Designing an antibody Fv against a viral minor tail protein

The target is a viral minor tail protein, or possibly one domain of it.

Target sequence: MALDVMFFENRLNKLAAYANSIGLRLRWMNEPMTLSLRVGIFELGSQEPLAEKTFEWGASSLDVERWVATVCKDYASWN

Starting Fv: VH: QVQLQQPGAELVKPGASVKLSCKASGYTSTDAFMHWVKQRPGHGLEWIGEIFPDSGDTNYNEKIQKKATLTADKSSSTAFMQLSSLTSEDSAVYYCARDDLQLKDPVWGAGTTVTVSS VL: DILLTQSPAILSVSPGERVSFSCRASQSVDRLLHWYQQRTNGSPRLLIKYVSKSVSGIPSRFSGSGSGTDFTLSINSVESEDIANYYCQQDDSSPLTFGSGTKLEIK

Predicted complex (target, then binder):
């Protein structure tokens, strides 16, 4: 039995726009076998993630948003 | 630039509720996290939770007894934290802190001292 | 929860000495570790972000280092205005957590 994503795609698209504005690309993939969402942040043109993290289905959408925002701010502070 | 205004003190009775405010002023975007942090006398800092005012979505510290309810009013740039069923252990300074997606550094309020006394 | 353990609880040094504050995380927080100063009756003040990144308006005598689970804040020449409590804080994982704190005293 697969469980669907608890995250709203509209909010993830907003996060992707913030990442793009500073030269990053946000990607995510549901992993039903582990009931989780895997999130990766990439420099544009890179196949290797700058950062990645897995969130349980029960996690708040704000956990994902805050983590993404924090990684993006870290990156922006160097560039 | 951005400043957070919090009332300085609140005196409340055990068992009552209090609603604390945190008003943002200056240049502010709607894309910001508003955090609440508790500090008891002689104790460290404890994260209570966060709200994203644009959406109203909240995230609470799951390891703490649920005392707080976070809300926000976008039209007044004000975040609120209601504390319920107050006991002496809720006597503390409560800070709000704003973490803007476009600003690099968070801004902290001066804190509200809540005193729960018989 | 990620526990941030700071040691020692109290540092007592003379003006002009170098001092270091230790923060150890119970699991990796990557670079998402920040340092705050809190003077008596004051609000927390961000000193160093992302382990080692300087913050506008903070004196250059403050620096940070470390990675993963072990982090250090340093003041290369302590001044009397540095009397305060110092906290590390992580925002890698929910819930956000602060370290136990280290109090700096000046002889």
């Amino acid at each position: 039995m697969a469980l669907d994503v608890m995250f709203f795609e509209n909010r993830l698209n907003k996060l992707a726009a913030y990442a793009n504005s500073i030269g990053l690309r946000l990607r995510w993939m549901n992993e039903p076998m582990t009931l989780s969402l895997r999130v990766g942040i990439f420099e544009l043109g890179s196949q290797e993630p700058l950062a990645e993290k897995t969130f349980e289905w029960g996690a708040s959408s704000l956990d994902v948003e805050r983590w993404v925002a924090t990684v993006c701010k870290d990156y922006a502070s160097w560039n | 630039q951005v400043q957070l205004q919090q009332p300085g003190a609140e005196l409340v009775k055990p068992g009552a509720s209090v609603k604390l405010s945190c008003k943002a002023s200056g240049y502010t975007s709607t894309d910001a996290f508003m955090h609440w942090v508790k500090q008891r006398p002689g104790h460290g800092l404890e994260w209570i939770g966060e709200i994203f005012p644009d959406s109203g979505d909240t995230n609470y510290n799951e390891k703490i007894q649920k005392k707080a309810t976070l809300t926000a009013d976008k039209s007044s740039s004000t975040a609120f934290m209601q504390l319920s069923s107050l006991t002496s252990e809720d006597s503390a300074v409560y800070y709000c802190a704003r973490d803007d997606l476009q600003l690099k550094d968070p801004v902290w309020g001066a804190g509200t001292t809540v005193t729960v006394s018989s | 929860d990620i526990l941030l353990t700071q040691s020692p609880a109290i540092l007592s040094v003379s003006p002009g000495e170098r001092v270091s504050f230790s923060c150890r995380a119970s699991q990796s927080v990557d670079r998402l570790l920040h340092w705050y100063q809190q003077r008596t009756n004051g609000s927390p003040r961000l000193l160093i972000k992302y382990v080692s990144k300087s913050v506008s308006g903070i004196p250059s005598r403050f620096s940070g280092s470390g990675s993963g689970t072990d982090f250090t804040l340093s003041i290369n020449s302590v001044e009397s205005e540095d009397i305060a409590n110092y906290y590390c804080q992580q925002d890698d994982s929910s819930p956000l957590t602060f370290g136990s704190g280290t109090k700096l005293e000046i002889k």

The site is mostly helical. One helix contributes Arg11, Lys14, Leu15 and Tyr18, while the stretch from Ser60 to Trp78 mixes hydrophobic side chains with charged ones such as Asp63, Arg66, Lys73 and Asp74. Lys53 lies on a strand.

Nothing here is measured; all structures and binding effects are computational predictions. Binder residues are marked HC (heavy chain) or LC (light chain), numbered sequentially along each chain, and unmarked residues are the target's. Each trial is compared with the parent, the best design so far.

1. Is predicted binding better after HC E50Y, or not? Not; it's worse. HC Glu50, in CDR-H2, forms a salt bridge with Arg66, although it sits near the like-charged Asp63. Tyrosine still lies against Leu62 and Arg66 and adds hydrogen bonds to Asp63 and the Leu62 backbone. Other acids pick up Arg66, but HC Asp54 loses Lys14. The original charge pair seems worth more than the new hydrogen bonds.

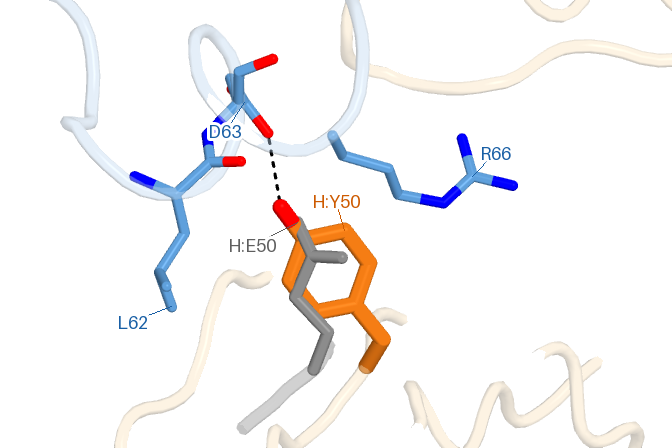
HC E50Y beside Leu62, Asp63 and Arg66, with the old side chain gray, the new one orange and target residues blue. Throughout, dashed lines are the polar contacts of just the one model drawn; some don't hold up in repeat predictions, and the text doesn't count them.

2. Is HC F52S likely to be harmful to binding? No, likely beneficial. HC Phe52, also in CDR-H2, only grazes Arg11, Leu62 and Glu65. Serine rests against Leu62, and HC Thr58 gains a backbone hydrogen bond to Ser60, though HC Ser55 loses its bond to Arg11. Removing an underused ring may let the loop settle closer. This design becomes the parent.

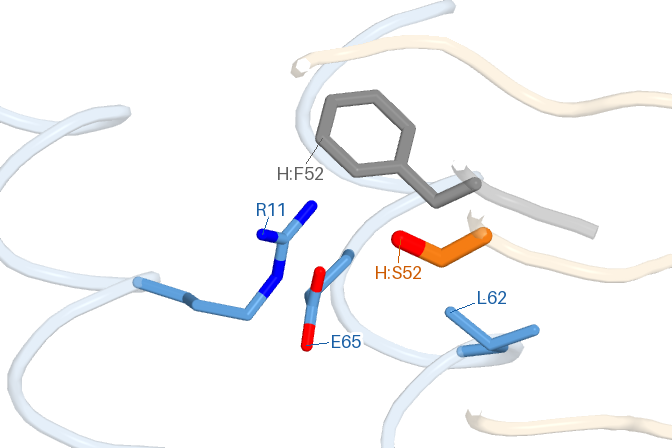
HC F52S with Arg11, Leu62 and Glu65.

3. HC D100E/LC Y50L: good idea or bad idea for binding? Good idea; predicted affinity rises. In CDR-H3, HC Glu100 keeps the aspartate's backbone hydrogen bond to Lys73. In CDR-L2, leucine gives up the tyrosine's hydrogen bonds to Thr70 and its contact with Lys73, and lies against Thr70 and Asp74. LC Lys53 replaces LC Arg31 as the salt-bridge partner of Asp74. Neither mutation can be credited alone, and both carry forward.

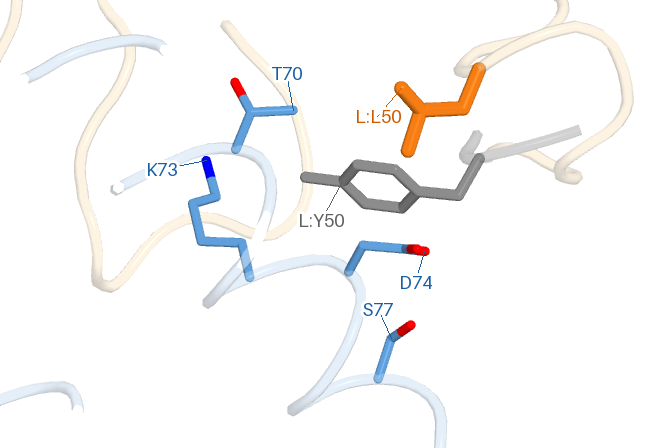
LC Y50L with Thr70, Lys73, Asp74 and Ser77.

4. Would LC L50F be considered an affinity-maturing change? No, computed affinity stays about flat. The ring keeps leucine's contacts with Thr70 and Asp74 and extends to Lys73. Elsewhere, CDR-H2 regains contacts with Leu62 and Ser60 but loses polar links to Lys14 and Asp63. These shifts may cancel out, and the parent keeps leucine.

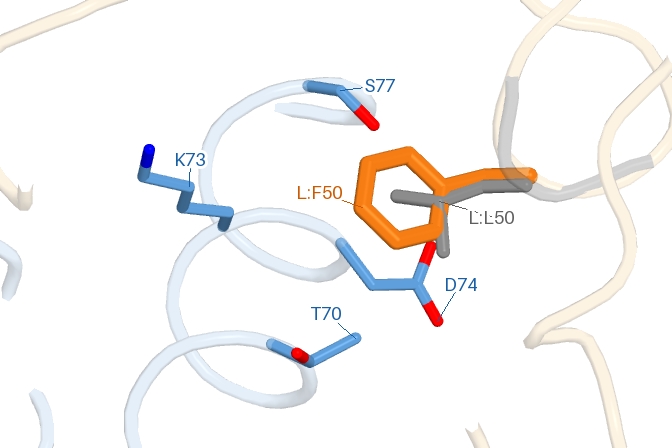
LC L50F with Thr70, Lys73, Asp74 and Ser77, the old binder laid onto the new pose.

5. Is LC D92Q deleterious to binding of the target? Yes, it is predicted to be. LC Asp92, in CDR-L3, holds the target's Lys53 through a salt bridge and a backbone hydrogen bond. Glutamine keeps the backbone bond but turns the salt bridge into a neutral hydrogen bond. With no other contacts changing, the missing charge is the likely cause.

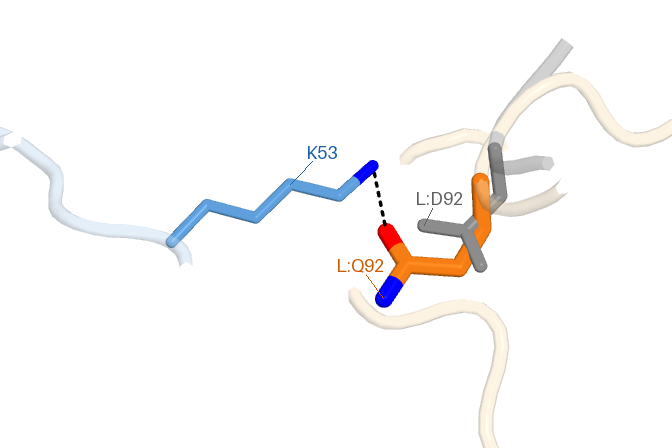
LC D92Q with the target's Lys53.

6. Is modelled binding better after LC L50R, or not? Not; it's worse. Like leucine, arginine lies against Thr70 and Asp74, and it adds a salt bridge to Asp74. But LC Lys53 loses its own bridge to that residue. The new charge appears merely to displace an existing partner, while adding the cost of stripping water from an arginine.

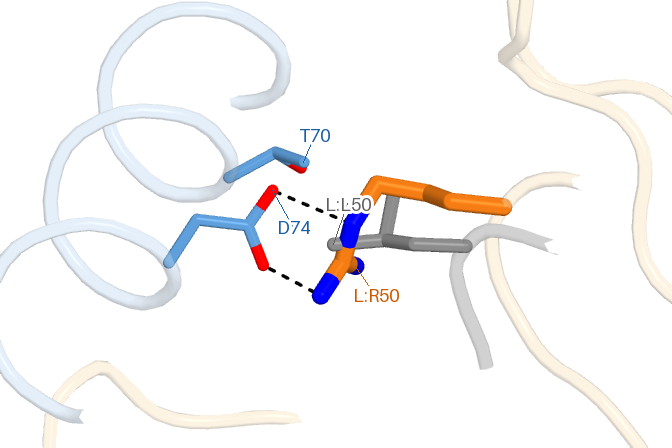
LC L50R with Thr70 and Asp74.

7. Is LC S94Q likely to be harmful to binding? Yes, likely harmful. The hydroxyl of LC Ser94, in CDR-L3, hydrogen-bonds to Asp63. Glutamine touches Asp63 without making that bond. Both residues are polar, but the longer one probably cannot place its donor at such short range.

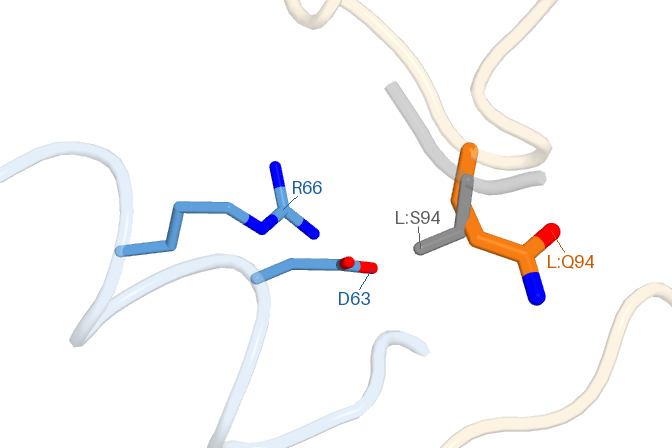
LC S94Q with Asp63 and Arg66.

8. HC L101I/LC D91Q: good idea or bad idea for binding? Neither, really; predicted binding holds steady. HC Leu101, in CDR-H3, reaches Leu15, Tyr18, Ala69 and Lys73, whereas isoleucine keeps only Tyr18 and Ala69. In CDR-L3, LC Asp91 hardly meets the target, while glutamine leans on Arg66 and hydrogen-bonds to Thr70. A loss on one chain may offset a gain on the other. The parent stays.

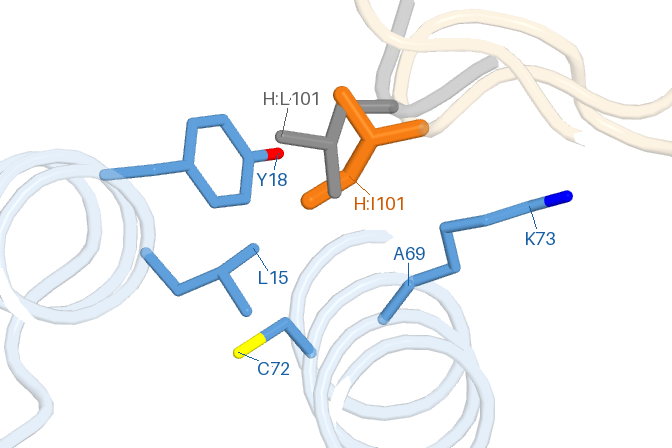
HC L101I with Leu15, Tyr18, Ala69, Cys72 and Lys73.

9. Would HC E100R be considered an affinity-maturing change? No, it erodes predicted affinity severely. HC Glu100 bonds to Lys73 through the backbone, so its side chain might look dispensable. With arginine, however, the complex cannot be placed reliably, leaving no new contacts to interpret. Reversing the charge so near a lysine is a plausible cause.

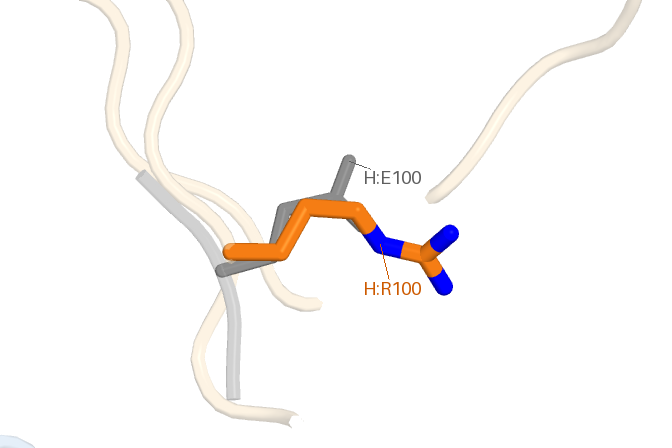
HC E100R, with only the binder drawn.

10. Is HC D99I deleterious to binding of the target? Yes, strongly so in the prediction. HC Asp99, in CDR-H3, forms a salt bridge with Lys73. Isoleucine has no charge to offer, and again no dependable binding arrangement emerges. This suggests that the acid helps anchor the loop.

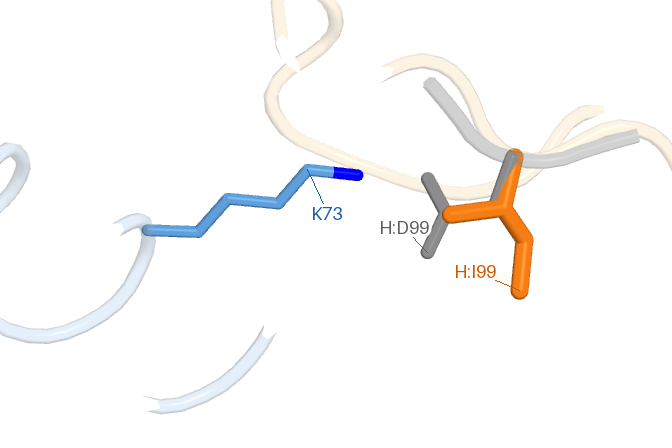
HC D99I with Lys73.

11. Is predicted binding better after HC T58I, or not? Not better; essentially unchanged. In this parent, HC Thr58 of CDR-H2 only brushes Ser60 and Leu62. Isoleucine does the same, also skimming Met1, while HC Leu101 slips off Leu15. The side chain seems too peripheral to matter much, and threonine stays.

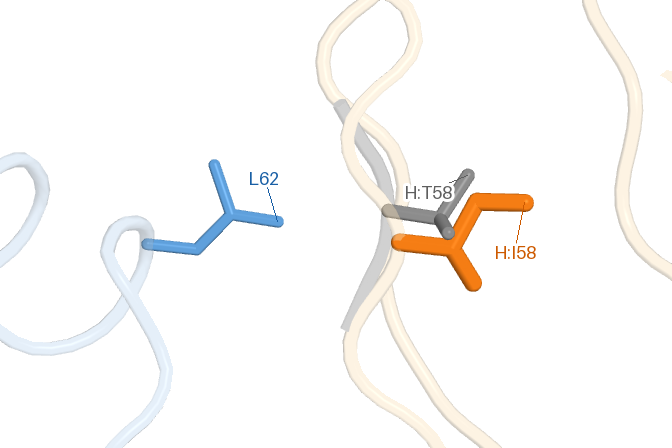
HC T58I with Leu62.

12. Is HC D99Y likely to be harmful to binding? Yes, likely very harmful. The salt bridge to Lys73 disappears, and tyrosine finds no consistent contact in its place. HC Leu101 also loses Leu15, although LC Arg31 regains Asp74. An aliphatic and an aromatic replacement both fare badly, which points to a need for the negative charge.

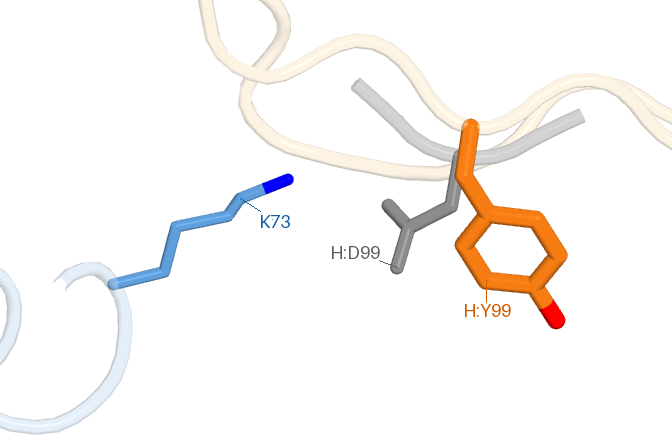
HC D99Y with Lys73.

13. HC L103Y/LC L50F: good idea or bad idea for binding? Bad idea; predicted binding drops sharply. HC Leu103, in CDR-H3, makes a backbone hydrogen bond to Lys73. Tyrosine trades it for packing against Lys73 and Ser77, and HC Leu101 comes away from Tyr18 and Ala69. LC Phe50 again adds Lys73 to leucine's contacts. Because LC L50F alone is neutral, the likelier cause is the tyrosine displacing CDR-H3, perhaps with both rings crowding Lys73.

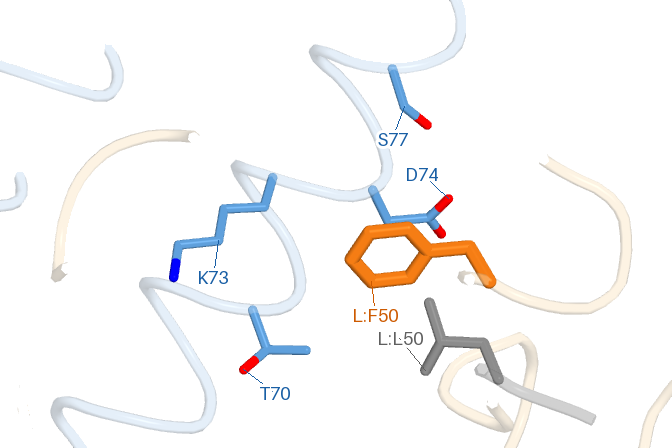
LC L50F with Thr70, Lys73, Asp74 and Ser77.

14. Would HC K104L/LC D91R be considered an affinity-maturing change? No, computed affinity falls a long way. HC Lys104, in CDR-H3, scarcely reaches Lys73, while leucine sits against Lys73 and Ser77. LC Arg91 makes a backbone hydrogen bond with Arg66, which the aspartate only grazes. HC Leu101 loses Lys73, but the contacts hardly explain so large a drop. A positive charge beside Arg66 may be costly, though neither mutation is tested alone.

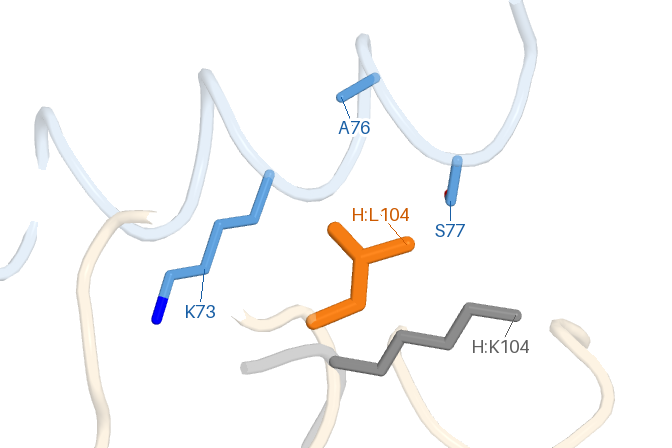
HC K104L with Lys73, Ala76 and Ser77.

15. Is LC L50F/D91Q deleterious to binding of the target? No; it is predicted to be advantageous. LC Phe50 spans Thr70, Lys73 and Asp74, and LC Gln91 replaces a marginal contact with packing and a hydrogen bond at Thr70. HC Phe33 and HC Ser52 close on Leu62, though HC Asn59 loses its bond to Asp63. Each mutation has appeared in a neutral trial, so the gain may need both, or HC L101I may have masked the glutamine's benefit. The pair enters the parent.

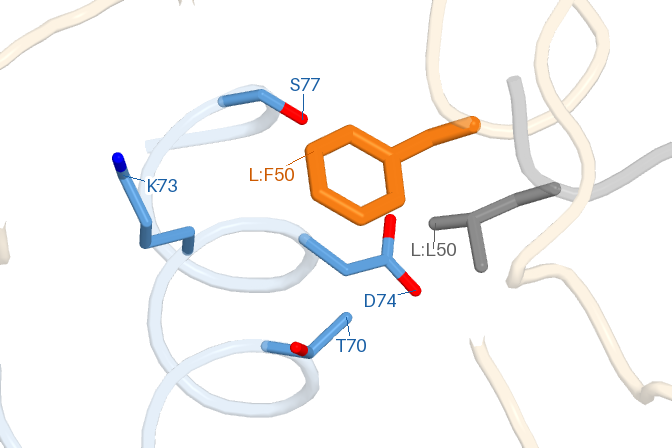
LC L50F with Thr70, Lys73, Asp74 and Ser77.

16. Is modelled binding better after HC S52Y/LC L32W, or not? Not; it's worse. Tyrosine touches Leu62 as serine does, but HC Thr58 and HC Asn59 lose Ser60. In CDR-L1, LC Leu32 touches Thr70, and tryptophan extends this to Val71 and Asp74, while LC Arg31 leaves Trp78. The added bulk seems to unseat neighbouring contacts, and either mutation could be responsible.

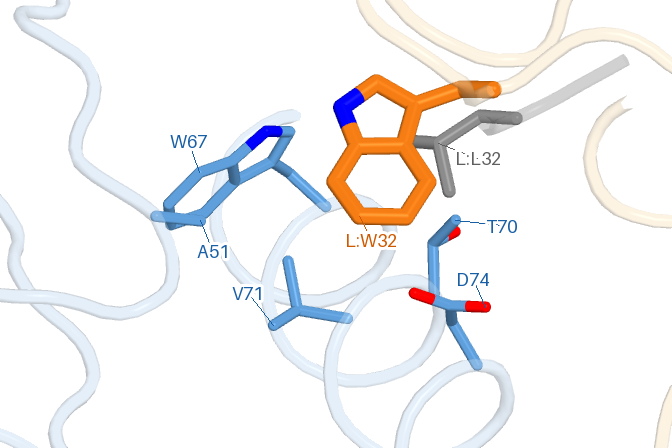
LC L32W with Ala51, Trp67, Thr70, Val71 and Asp74.

17. Is HC S52M/LC S52W likely to be harmful to binding? Yes, likely harmful. HC Met52 loses serine's contact with Leu62 and merely skims the surface, much as the original phenylalanine does. In CDR-L2, tryptophan packs against Trp78, which LC Ser52 hardly reaches. Meanwhile HC Thr58 loses Ser60 and HC Leu101 loses Tyr18. The result fits a preference for a small residue at HC 52, without isolating it.

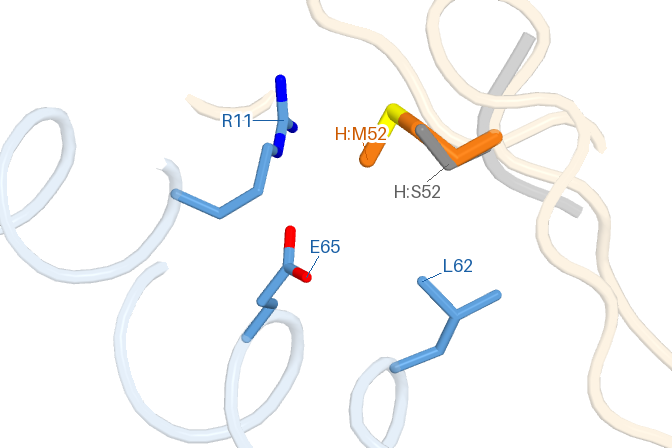
HC S52M with Arg11, Leu62 and Glu65.

18. HC N59G/LC L32M: good idea or bad idea for binding? Bad idea; predicted binding drops. HC Asn59, in CDR-H2, rests on Ser60 and Leu62, and glycine all but abandons both. HC Phe33 and HC Ser52 also lose Leu62. LC Met32 reaches past Thr70 to Trp67 and Val71. Thinner cover over Leu62 may outweigh that extra reach, but the two effects cannot be separated.

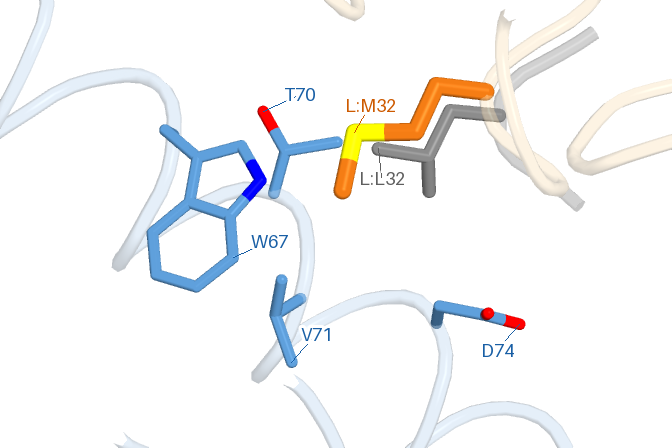
LC L32M with Trp67, Thr70, Val71 and Asp74.

The best design is that of trial 15, which carries HC F52S/D100E and LC Y50F/D91Q relative to the start. It is predicted to bind far better than the starting Fv, and its modelled interface is confident.

Final Fv: VH: QVQLQQPGAELVKPGASVKLSCKASGYTSTDAFMHWVKQRPGHGLEWIGEISPDSGDTNYNEKIQKKATLTADKSSSTAFMQLSSLTSEDSAVYYCARDELQLKDPVWGAGTTVTVSS VL: DILLTQSPAILSVSPGERVSFSCRASQSVDRLLHWYQQRTNGSPRLLIKFVSKSVSGIPSRFSGSGSGTDFTLSINSVESEDIANYYCQQQDSSPLTFGSGTKLEIK

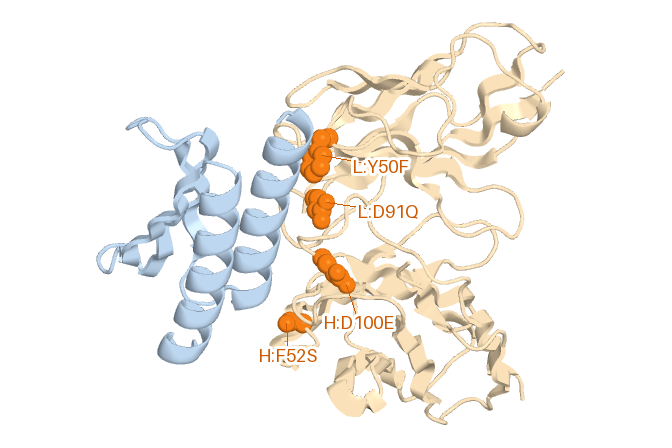
The whole final complex, with the target pale blue, the binder pale orange and the side chains that differ from the start as orange spheres.

So what does this target want from a binder? The predictions favor acids facing its basic residues: HC Asp99 at Lys73 above all, HC Glu50 at Arg66, and LC Asp92 at the target's Lys53. They also favor an acid at HC 100, and a CDR-H3 whose backbone bonds to Lys73 at positions 100 and 103 while HC Leu101 covers Leu15, Tyr18 and Ala69.

Around Leu62, the modelled preference is for a small residue at HC 52, flanked by HC Phe33 and HC Asn59. Around Thr70, it is for hydrophobic LC Phe50 together with the neutral, hydrogen-bonding LC Gln91, while a short serine at LC 94 suits Asp63.

The predictions argue against removing the paired acids, placing arginine at HC 100 or LC 50, and adding bulk that pushes the loops off their existing contacts.